The binder covered a mostly helical face of a histidine-containing phosphotransfer protein from Citrus. Hydrophobic side chains and small residues made up much of this surface, with charged and polar groups around them and a short loop at one edge. The structures and binding outcomes described here were all predicted by computer, the outcomes from a model's score for the interface, and none was measured.

Target sequence: MVGTSLQQELNNFVRSLREQGILDHNFDTLSRIQNDQSPLFVTEVINLFTRDAENAITQARDSLQEPSVDYDKLIAAVHQLRGASSSIGGCRVALACRELRSAIDDKDKERCNEILQRIVEEYQTLHVNLAHILNLGRQILALQRGQHQA

The starting design was a 72-residue minibinder with two helices joined by a loop: SLEEARRRMREAIETFYRRLKEIIYGRDEAKDEGDGGEEADEELEELFAMLEEAIEEFRREARELAEEERAQ

In silico complex, binder last:
Amino acid sequence: MVGTSLQQELNNFVRSLREQGILDHNFDTLSRIQNDQSPLFVTEVINLFTRDAENAITQARDSLQEPSVDYDKLIAAVHQLRGASSSIGGCRVALACRELRSAIDDKDKERCNEILQRIVEEYQTLHVNLAHILNLGRQILALQRGQHQA
Amino acid sequence: SLEEARRRMREAIETFYRRLKEIIYGRDEAKDEGDGGEEADEELEELFAMLEEAIEEFRREARELAEEERAQ
């Protein structure tokens, strides 16, 4: 096993995120592809997720800041964020999206704001941890390819 | 060229990601209604199989390009 120390560090880190409930089994499904087939697959998926999630959060904030809440726009943002989060195993964010949808159905603006703030916090936690995964993944890839160090 | 092959791989990954989101979202909706997610699981297997074939194609092209460079 090339890069055994770094690979073990990555495995332990992901296991910790799974135990904390920051990630679920959907992430494991993605990482199997990275390990077997494409050295950059997980990196590309995480980057796509990050752009989708940040766009959706921005849209949700904008919808709630209007004098009269644009619930259709907010629903669309929640739909996108839930799908993106579930896809990479961001189960805390996905769960909060389901709660926000319930508050939207009730047209409870105060609860929507509270839940959106929670979503932002959970997303930031997820984002930081995904960034660390990407960093470790880059280091492992560099060792496996035997590329010279600059 | 290797650059063109990498561009095709990235496009395949983007397509995979879009389909993954749709499948996972549909699975979660089915579970909320008590239907289970067996159809979504089969779609996921098919999607991963298609992605694995695209990755294998890219690996073959990259290997051929490396062999051509080594022959110079």
């Amino acid at each position: 096993m090339v890069g055994t120390s770094l690979q073990q560090e990555l495995n332990n880190f992901v296991r910790s995120l799974r135990e904390q409930g920051i990630l679920d089994h959907n992430f494991d499904t993605l990482s199997r592809i990275q390990n077997d087939q494409s050295p950059l697959f997980v990196t590309e998926v995480i980057n796509l997720f990050t752009r989708d999630a940040e766009n959706a959060i921005t849209q949700a904030r904008d919808s709630l800041q209007e004098p009269s809440v644009d619930y259709d726009k907010l629903i669309a943002a929640v739909h996108q964020l839930r799908g993106a989060s579930s896809s990479i195993g961001g189960c805390r964010v996905a769960l909060a999206c389901r709660e926000l949808r319930s508050a939207i159905d009730d047209k409870d603006k105060e609860r929507c704001n509270e839940i959106l703030q929670r979503i932002v916090e959970e997303y930031q936690t997820l984002h930081v941890n995904l960034a660390h995964i990407l960093n470790l993944g880059r280091q492992i890839l560099a060792l496996q390819r035997g590329q010279h160090q600059a | 060229s290797l650059e063109e092959a990498r561009r095709r791989m990235r496009e395949a990954i983007e397509t995979f990601y879009r389909r993954l989101k749709e499948i996972i979202y549909g699975r979660d909706e089915a579970k909320d209604e008590g239907d289970g997610g067996e159809e979504a699981d089969e779609e996921l297997e098919e999607l991963f199989a298609m992605l694995e074939e695209a990755i294998e194609e890219f690996r073959r092209e990259a290997r051929e390009l490396a062999e051509e460079e080594r022959a110079q």

Each candidate was made by mutating the parent, the best design up to that point, and was compared with it.

The first candidate carried Y25M, in the binder's first helix. The starting design could not be placed reliably on the target, so the tyrosine had no contacts to assign. The mutation was predicted to boost binding greatly, and this candidate became the parent. M25 lay against the target's H79, R82 and G83. A flexible side chain may have settled there more easily, though without a starting pose that was only a guess.

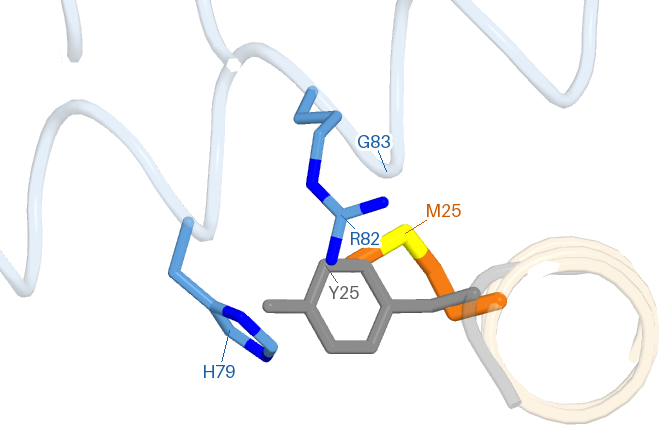
Y25M beside the target's H79, R82 and G83, with the old side chain in gray, the new one in orange and target residues in blue. In every panel, a dashed line is a polar contact in that particular model; the text counts only contacts that most of the models share.

The next candidate combined K21E, F48Y and F58M. K21 had formed a salt bridge with the target's D52 and rested on G83 and A84. In the second helix, F48 had touched the target's T29 and R32, while F58 had grazed Q37. The candidate was expected to be a weaker binder. E21 put a negative charge beside the target's D52, Y48 lay on T29 and I33, and M58 made no lasting contact. Charge repulsion was the likeliest cause, although the three mutations could not be separated.

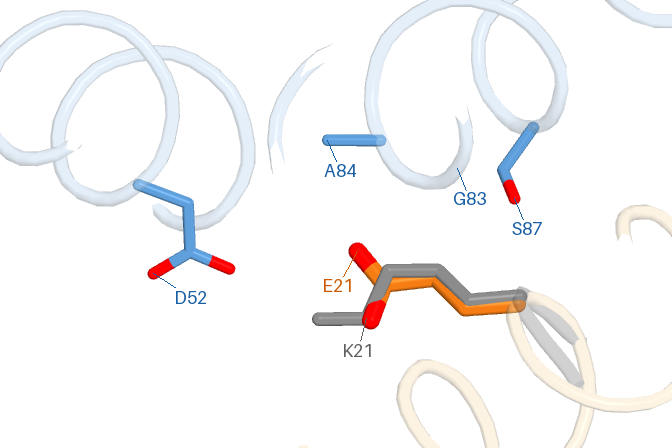
K21E with the target's D52, G83, A84 and S87.

Y17M, F48L and I55V came together. Y17 had packed against the target's L48, F49 and D52 and hydrogen-bonded to that aspartate. F48 had lain on the target's T29 and R32, and I55 on I33 and Q37. This set was computed to be unfavorable. M17 found the target's L30, V45, L48 and S87 but could not replace the hydroxyl's bond. L48 of the binder touched only I33, and V55 lost steady contact. Trimming three side chains probably left the interface less well filled.

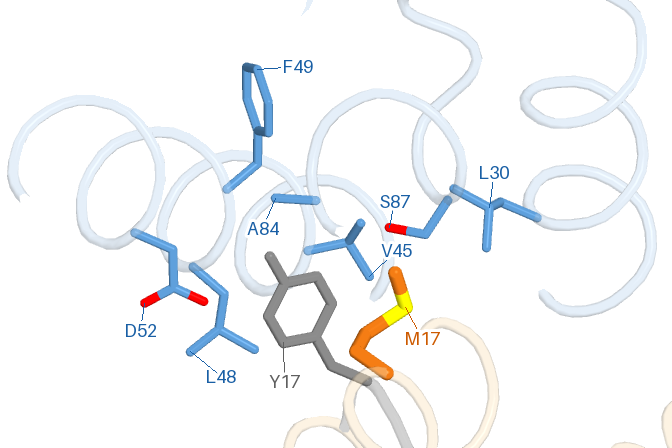
Y17M among the target's L30, V45, L48, F49, D52, A84 and S87.

Another candidate joined Y17V with R27T and E45D. Y17 had the same contacts as before, R27 had brushed the target's H25 and N26, and E45 had paired with the target's R32. The combination was far inferior by the score, and the binder no longer took up a reliable pose. Valine presumably could not fill the tyrosine's place, but the shorter acid at position 45 may also have mattered.

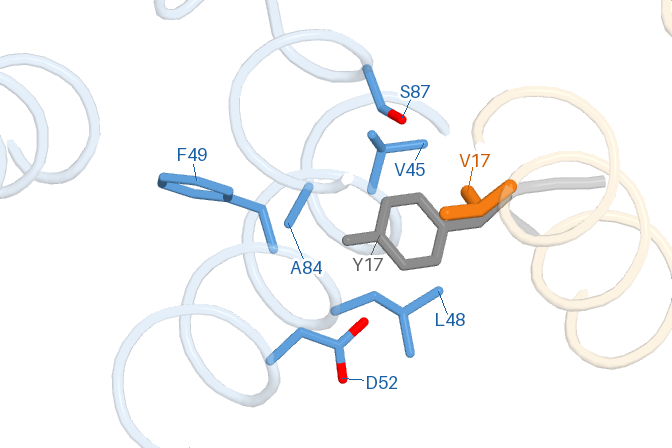
Y17V with the target's V45, L48, F49, D52, A84 and S87.

I24N changed a first-helix residue that had rested on the target's S86 and S87. It was expected to enhance affinity, and it joined M25 in the new parent. N24 stayed against S86 and hydrogen-bonded to S87, suggesting that an amide suited these serines better than a hydrocarbon did. Nearby, K21 gained a hydrogen bond to the target's Q80, and M25 moved from R82 and G83 toward Q80.

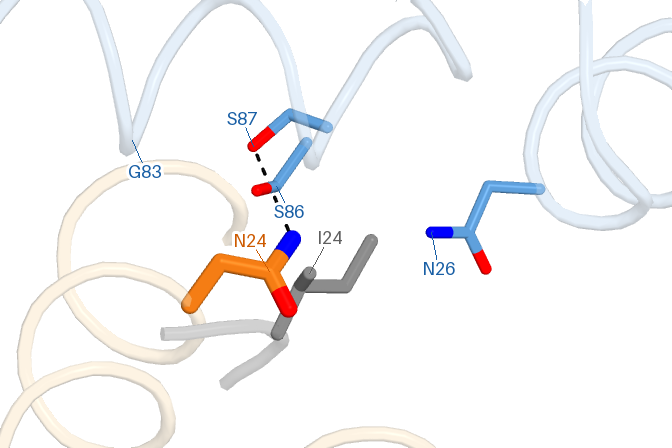
I24N next to the target's N26, G83, S86 and S87.

E52K reversed the charge of a second-helix residue that had made no steady contact with the target. The mutation was predicted to diminish binding sharply. K52 reached the target's Q37, but the pose shifted. The binder's R10 and E14 gained salt bridges, while its D32 lost one to the target's R82, and its F48 and L51 came away from T29 and I33. The charge may have helped orient the binder without a direct partner.

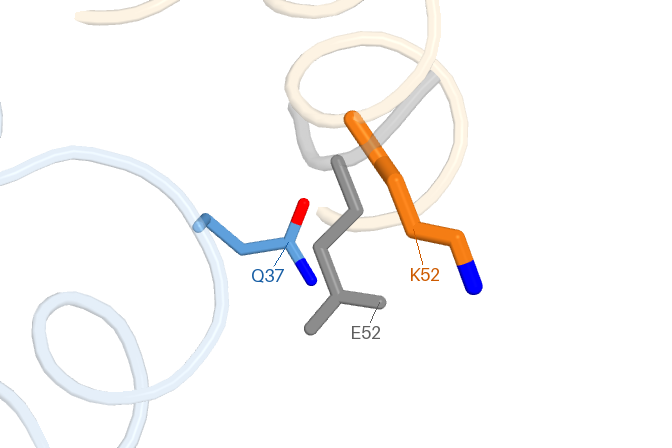
E52K near the target's Q37, with the old binder laid onto the new pose.

N24V, D28Y and D32L altered successive turns of the first helix. N24 had touched the target's S86 and bonded to S87, D28 had engaged R82 and S86, and D32 had formed salt bridges with R82 and R98. The result was expected to be a much weaker binder. V24 still touched S86 and Y28 lay on R82, but L32 hardly reached R98, and the polar bonds at all three positions were gone. This arginine and serine patch appeared to need polar partners.

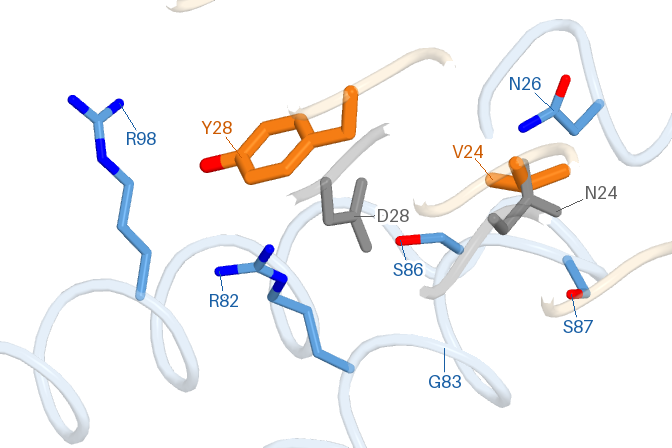
D28Y and N24V with the target's N26, R82, G83, S86, S87 and R98.

I55K replaced a second-helix isoleucine that had packed against the target's Q37. It was computed to be strongly unfavorable. The lysine only skimmed I33 and Q37, and the binder's R10, N24 and M25 lost contacts farther away. A charged side chain was probably a poor fit beside the target's hydrophobic I33 and F41.

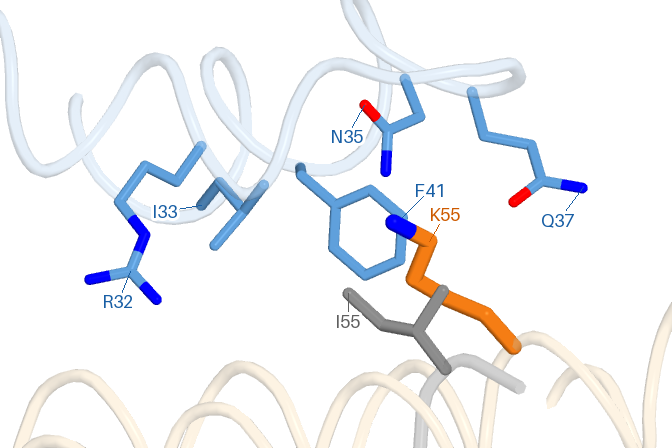
I55K near the target's R32, I33, N35, Q37 and F41.

L20Q involved a first-helix leucine that had sat on the target's S87. This mutation was expected to reduce affinity substantially. Q20 still touched S87, so the local contact explained little. However, the binder's F16 left the target's L30, its D28 lost the bond to S86, and its D32 lost the bridge to R82. The leucine may have helped seat the whole helix.

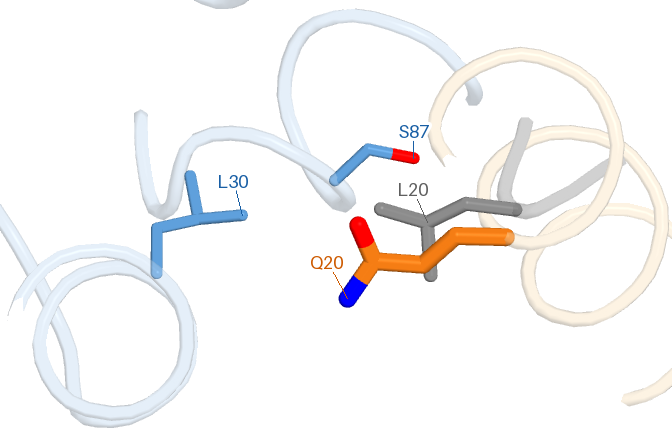
L20Q with the target's L30 and S87.

The following candidate carried E14A, K21I and L51Y. E14 had lain on the target's L48, K21 had bonded to D52 and Q80 over G83 and A84, and L51 had packed on I33 and F41. It was inferior to the parent by the score. A14 scarcely reached the target's L48, while Y51 kept the leucine's partners. I21 still covered G83 and A84 but made neither polar bond, a plausible source of the loss.

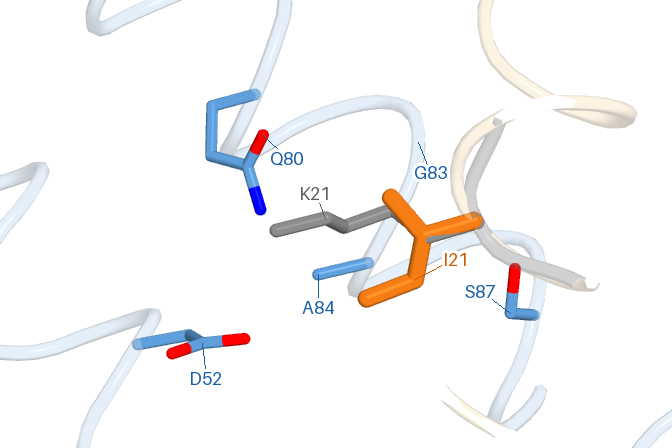
K21I with the target's D52, Q80, G83, A84 and S87.

A5I, N24A and G37D were tried together. Neither A5 in the first helix nor G37 in the loop had steadily touched the target, whereas N24 had met S86 and S87. The trio was predicted to diminish binding markedly. I5 and D37 stayed clear of the target, and A24 kept S86 but lost the hydrogen bond to S87. The binder's K21 and M25 also left Q80. This fitted a role for the asparagine, though losing a loop glycine could have affected the fold.

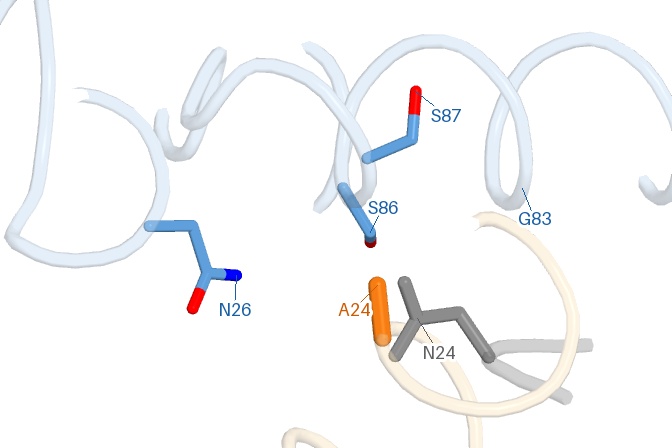
N24A beside the target's N26, G83, S86 and S87.

R59K changed a residue late in the second helix that had touched and hydrogen-bonded to the target's Q37. Predicted binding was essentially unchanged, and the parent was kept. K59 remained against Q37 without the hydrogen bond, which suggested that this peripheral bond was worth little.

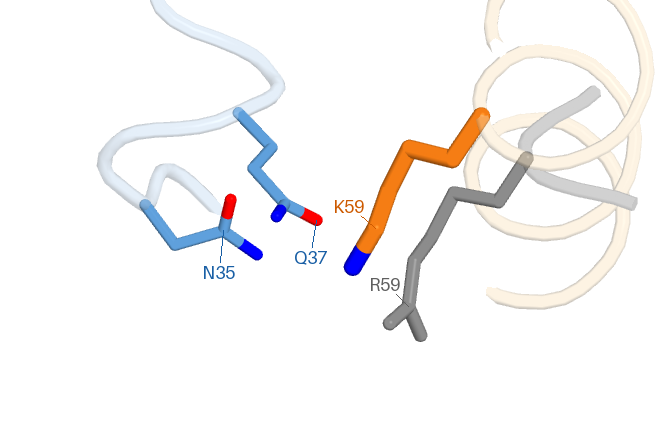
R59K with the target's N35 and Q37.

K21Q was made alone, at the lysine that had bonded to the target's D52 and Q80 and covered G83 and A84. It was expected to reduce affinity severely. Q21 retained only A84, the pose shifted, and the binder's Y17 also lost its hold on the target's D52. Together with the glutamate and isoleucine variants, this suggested that the positive charge anchored the helix at that aspartate.

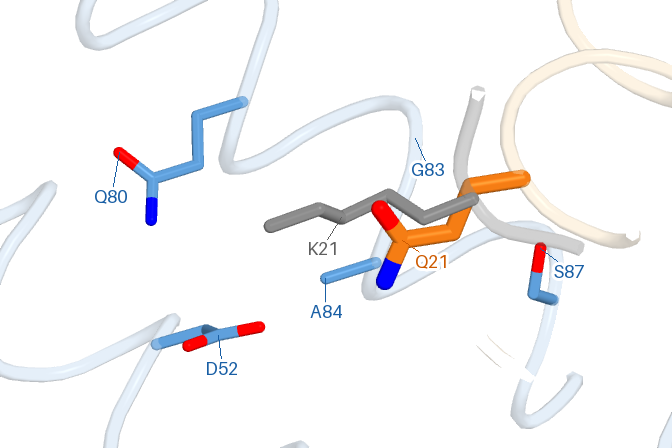
K21Q with the target's D52, Q80, G83, A84 and S87.

A12S, M25Y and L51M formed the next candidate. A12 had made no steady target contact, M25 had lain on the target's H79 and Q80, and L51 on I33 and F41. This was expected to be a stronger binder, and all three mutations passed into the parent. S12 stayed off the target, and M51 kept the leucine's partners. Y25 hydrogen-bonded to H79 and packed against H79, R82 and G83, while the binder's L20 gained a backbone hydrogen bond to the target's S87 and its E52 reached I33. No one mutation could take the credit. Since the unplaced starting design also had Y25, the tyrosine's value probably depended on the rest of the binder, perhaps on N24.

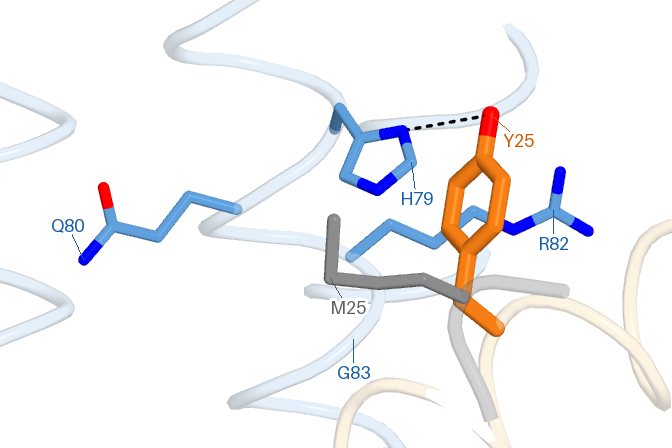
M25Y with the target's H79, Q80, R82 and G83.

Y17F, L20A and R27F all fell in the first helix. Y17 had packed on the target's L48, F49 and D52 and bonded to D52, L20 had lain on S87 with a backbone hydrogen bond, and R27 had grazed N26. The set was computed to be unfavorable. F17 packed broadly on the target's V45, L48, F49, A84 and S87 but lost D52. A20 kept only the backbone bond, and F27 had no stable partner. Either the missing hydroxyl or the missing leucine bulk could have been responsible.

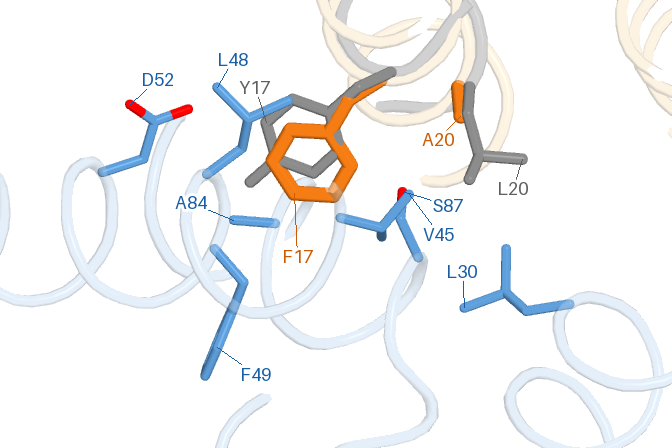
Y17F and L20A among the target's L30, V45, L48, F49, D52, A84 and S87.

F16Y, D32E and M51I were each chemically conservative. F16 had packed on the target's L30 and F41, D32 had paired with R82 and R98, and M51 had touched I33 and F41. The candidate was far inferior by the score. Every new residue kept its old partners, and Y16 added I33, so these contacts did not explain the drop. The binder's F48, E52 and F58 lost their contacts with the target's L30, I33 and L40, respectively, hinting that the new shapes displaced the second helix.

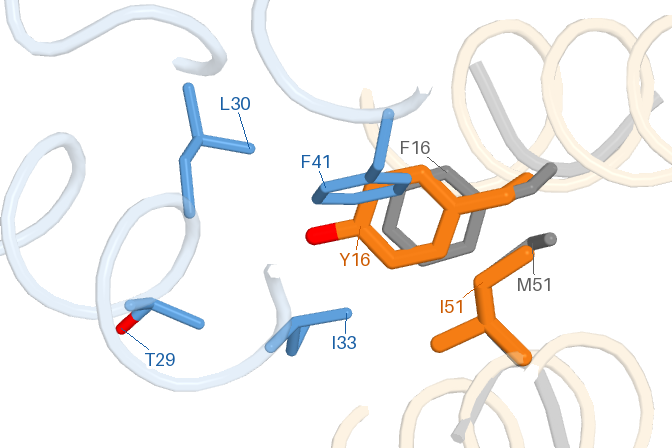
F16Y and M51I with the target's T29, L30, I33 and F41.

R59G removed a side chain that, in this parent, had formed a salt bridge with the target's loop residue D36. The change was computed to be roughly neutral and was not carried forward. G59 only brushed Q37, while the binder's I55 picked up the target's S38 and its F58 left L40. As with the lysine variant, the arginine's contacts at this edge seemed dispensable.

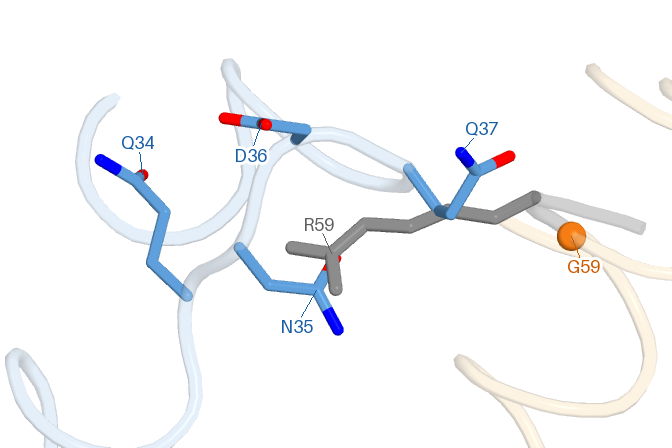
R59G near the target's Q34, N35, D36 and Q37.

The best design overall came from the A12S, M25Y and L51M candidate. With position 25 back to tyrosine, it differed from the start only by A12S, I24N and L51M, yet it had a confidently modelled interface and was predicted to bind far better.

Final sequence: SLEEARRRMRESIETFYRRLKEINYGRDEAKDEGDGGEEADEELEELFAMMEEAIEEFRREARELAEEERAQ

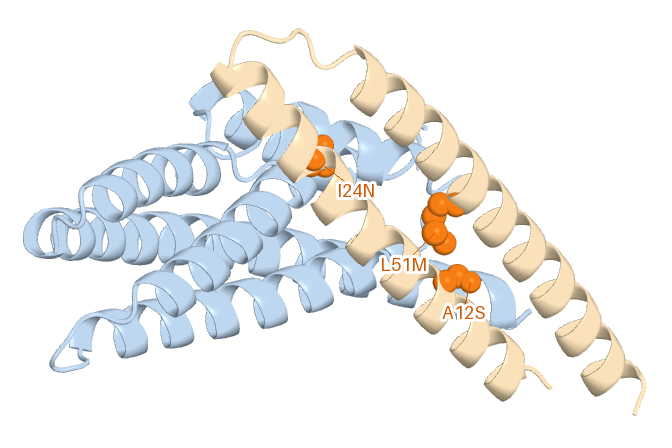
The final complex, with the target in pale blue, the binder in pale orange and the side chains that differ from the start as orange spheres.

On this target, the predictions favored a first helix with well-matched polar groups. The clearest were lysine at binder position 21, facing the target's D52, and asparagine at 24, bonding to S87. With less certainty, since they changed only in combinations, they favored tyrosine at 17 for packing and a bond to the target's D52, and aspartates at 28 and 32 toward S86, R82 and R98. Position 25 covered the target's H79 with either methionine or tyrosine, depending on context.

The predictions also favored leucine at binder position 20 and hydrophobic residues at 16, 48, 51 and 55 over the target's L30, I33 and F41, where even similar side chains were not safely interchangeable. Position 59 was tolerant. The changes to avoid were removing the positive charge at 21, putting glutamine at 20 or lysine at 52 or 55, and trading the polar groups at 24, 28 and 32 for hydrophobic bulk.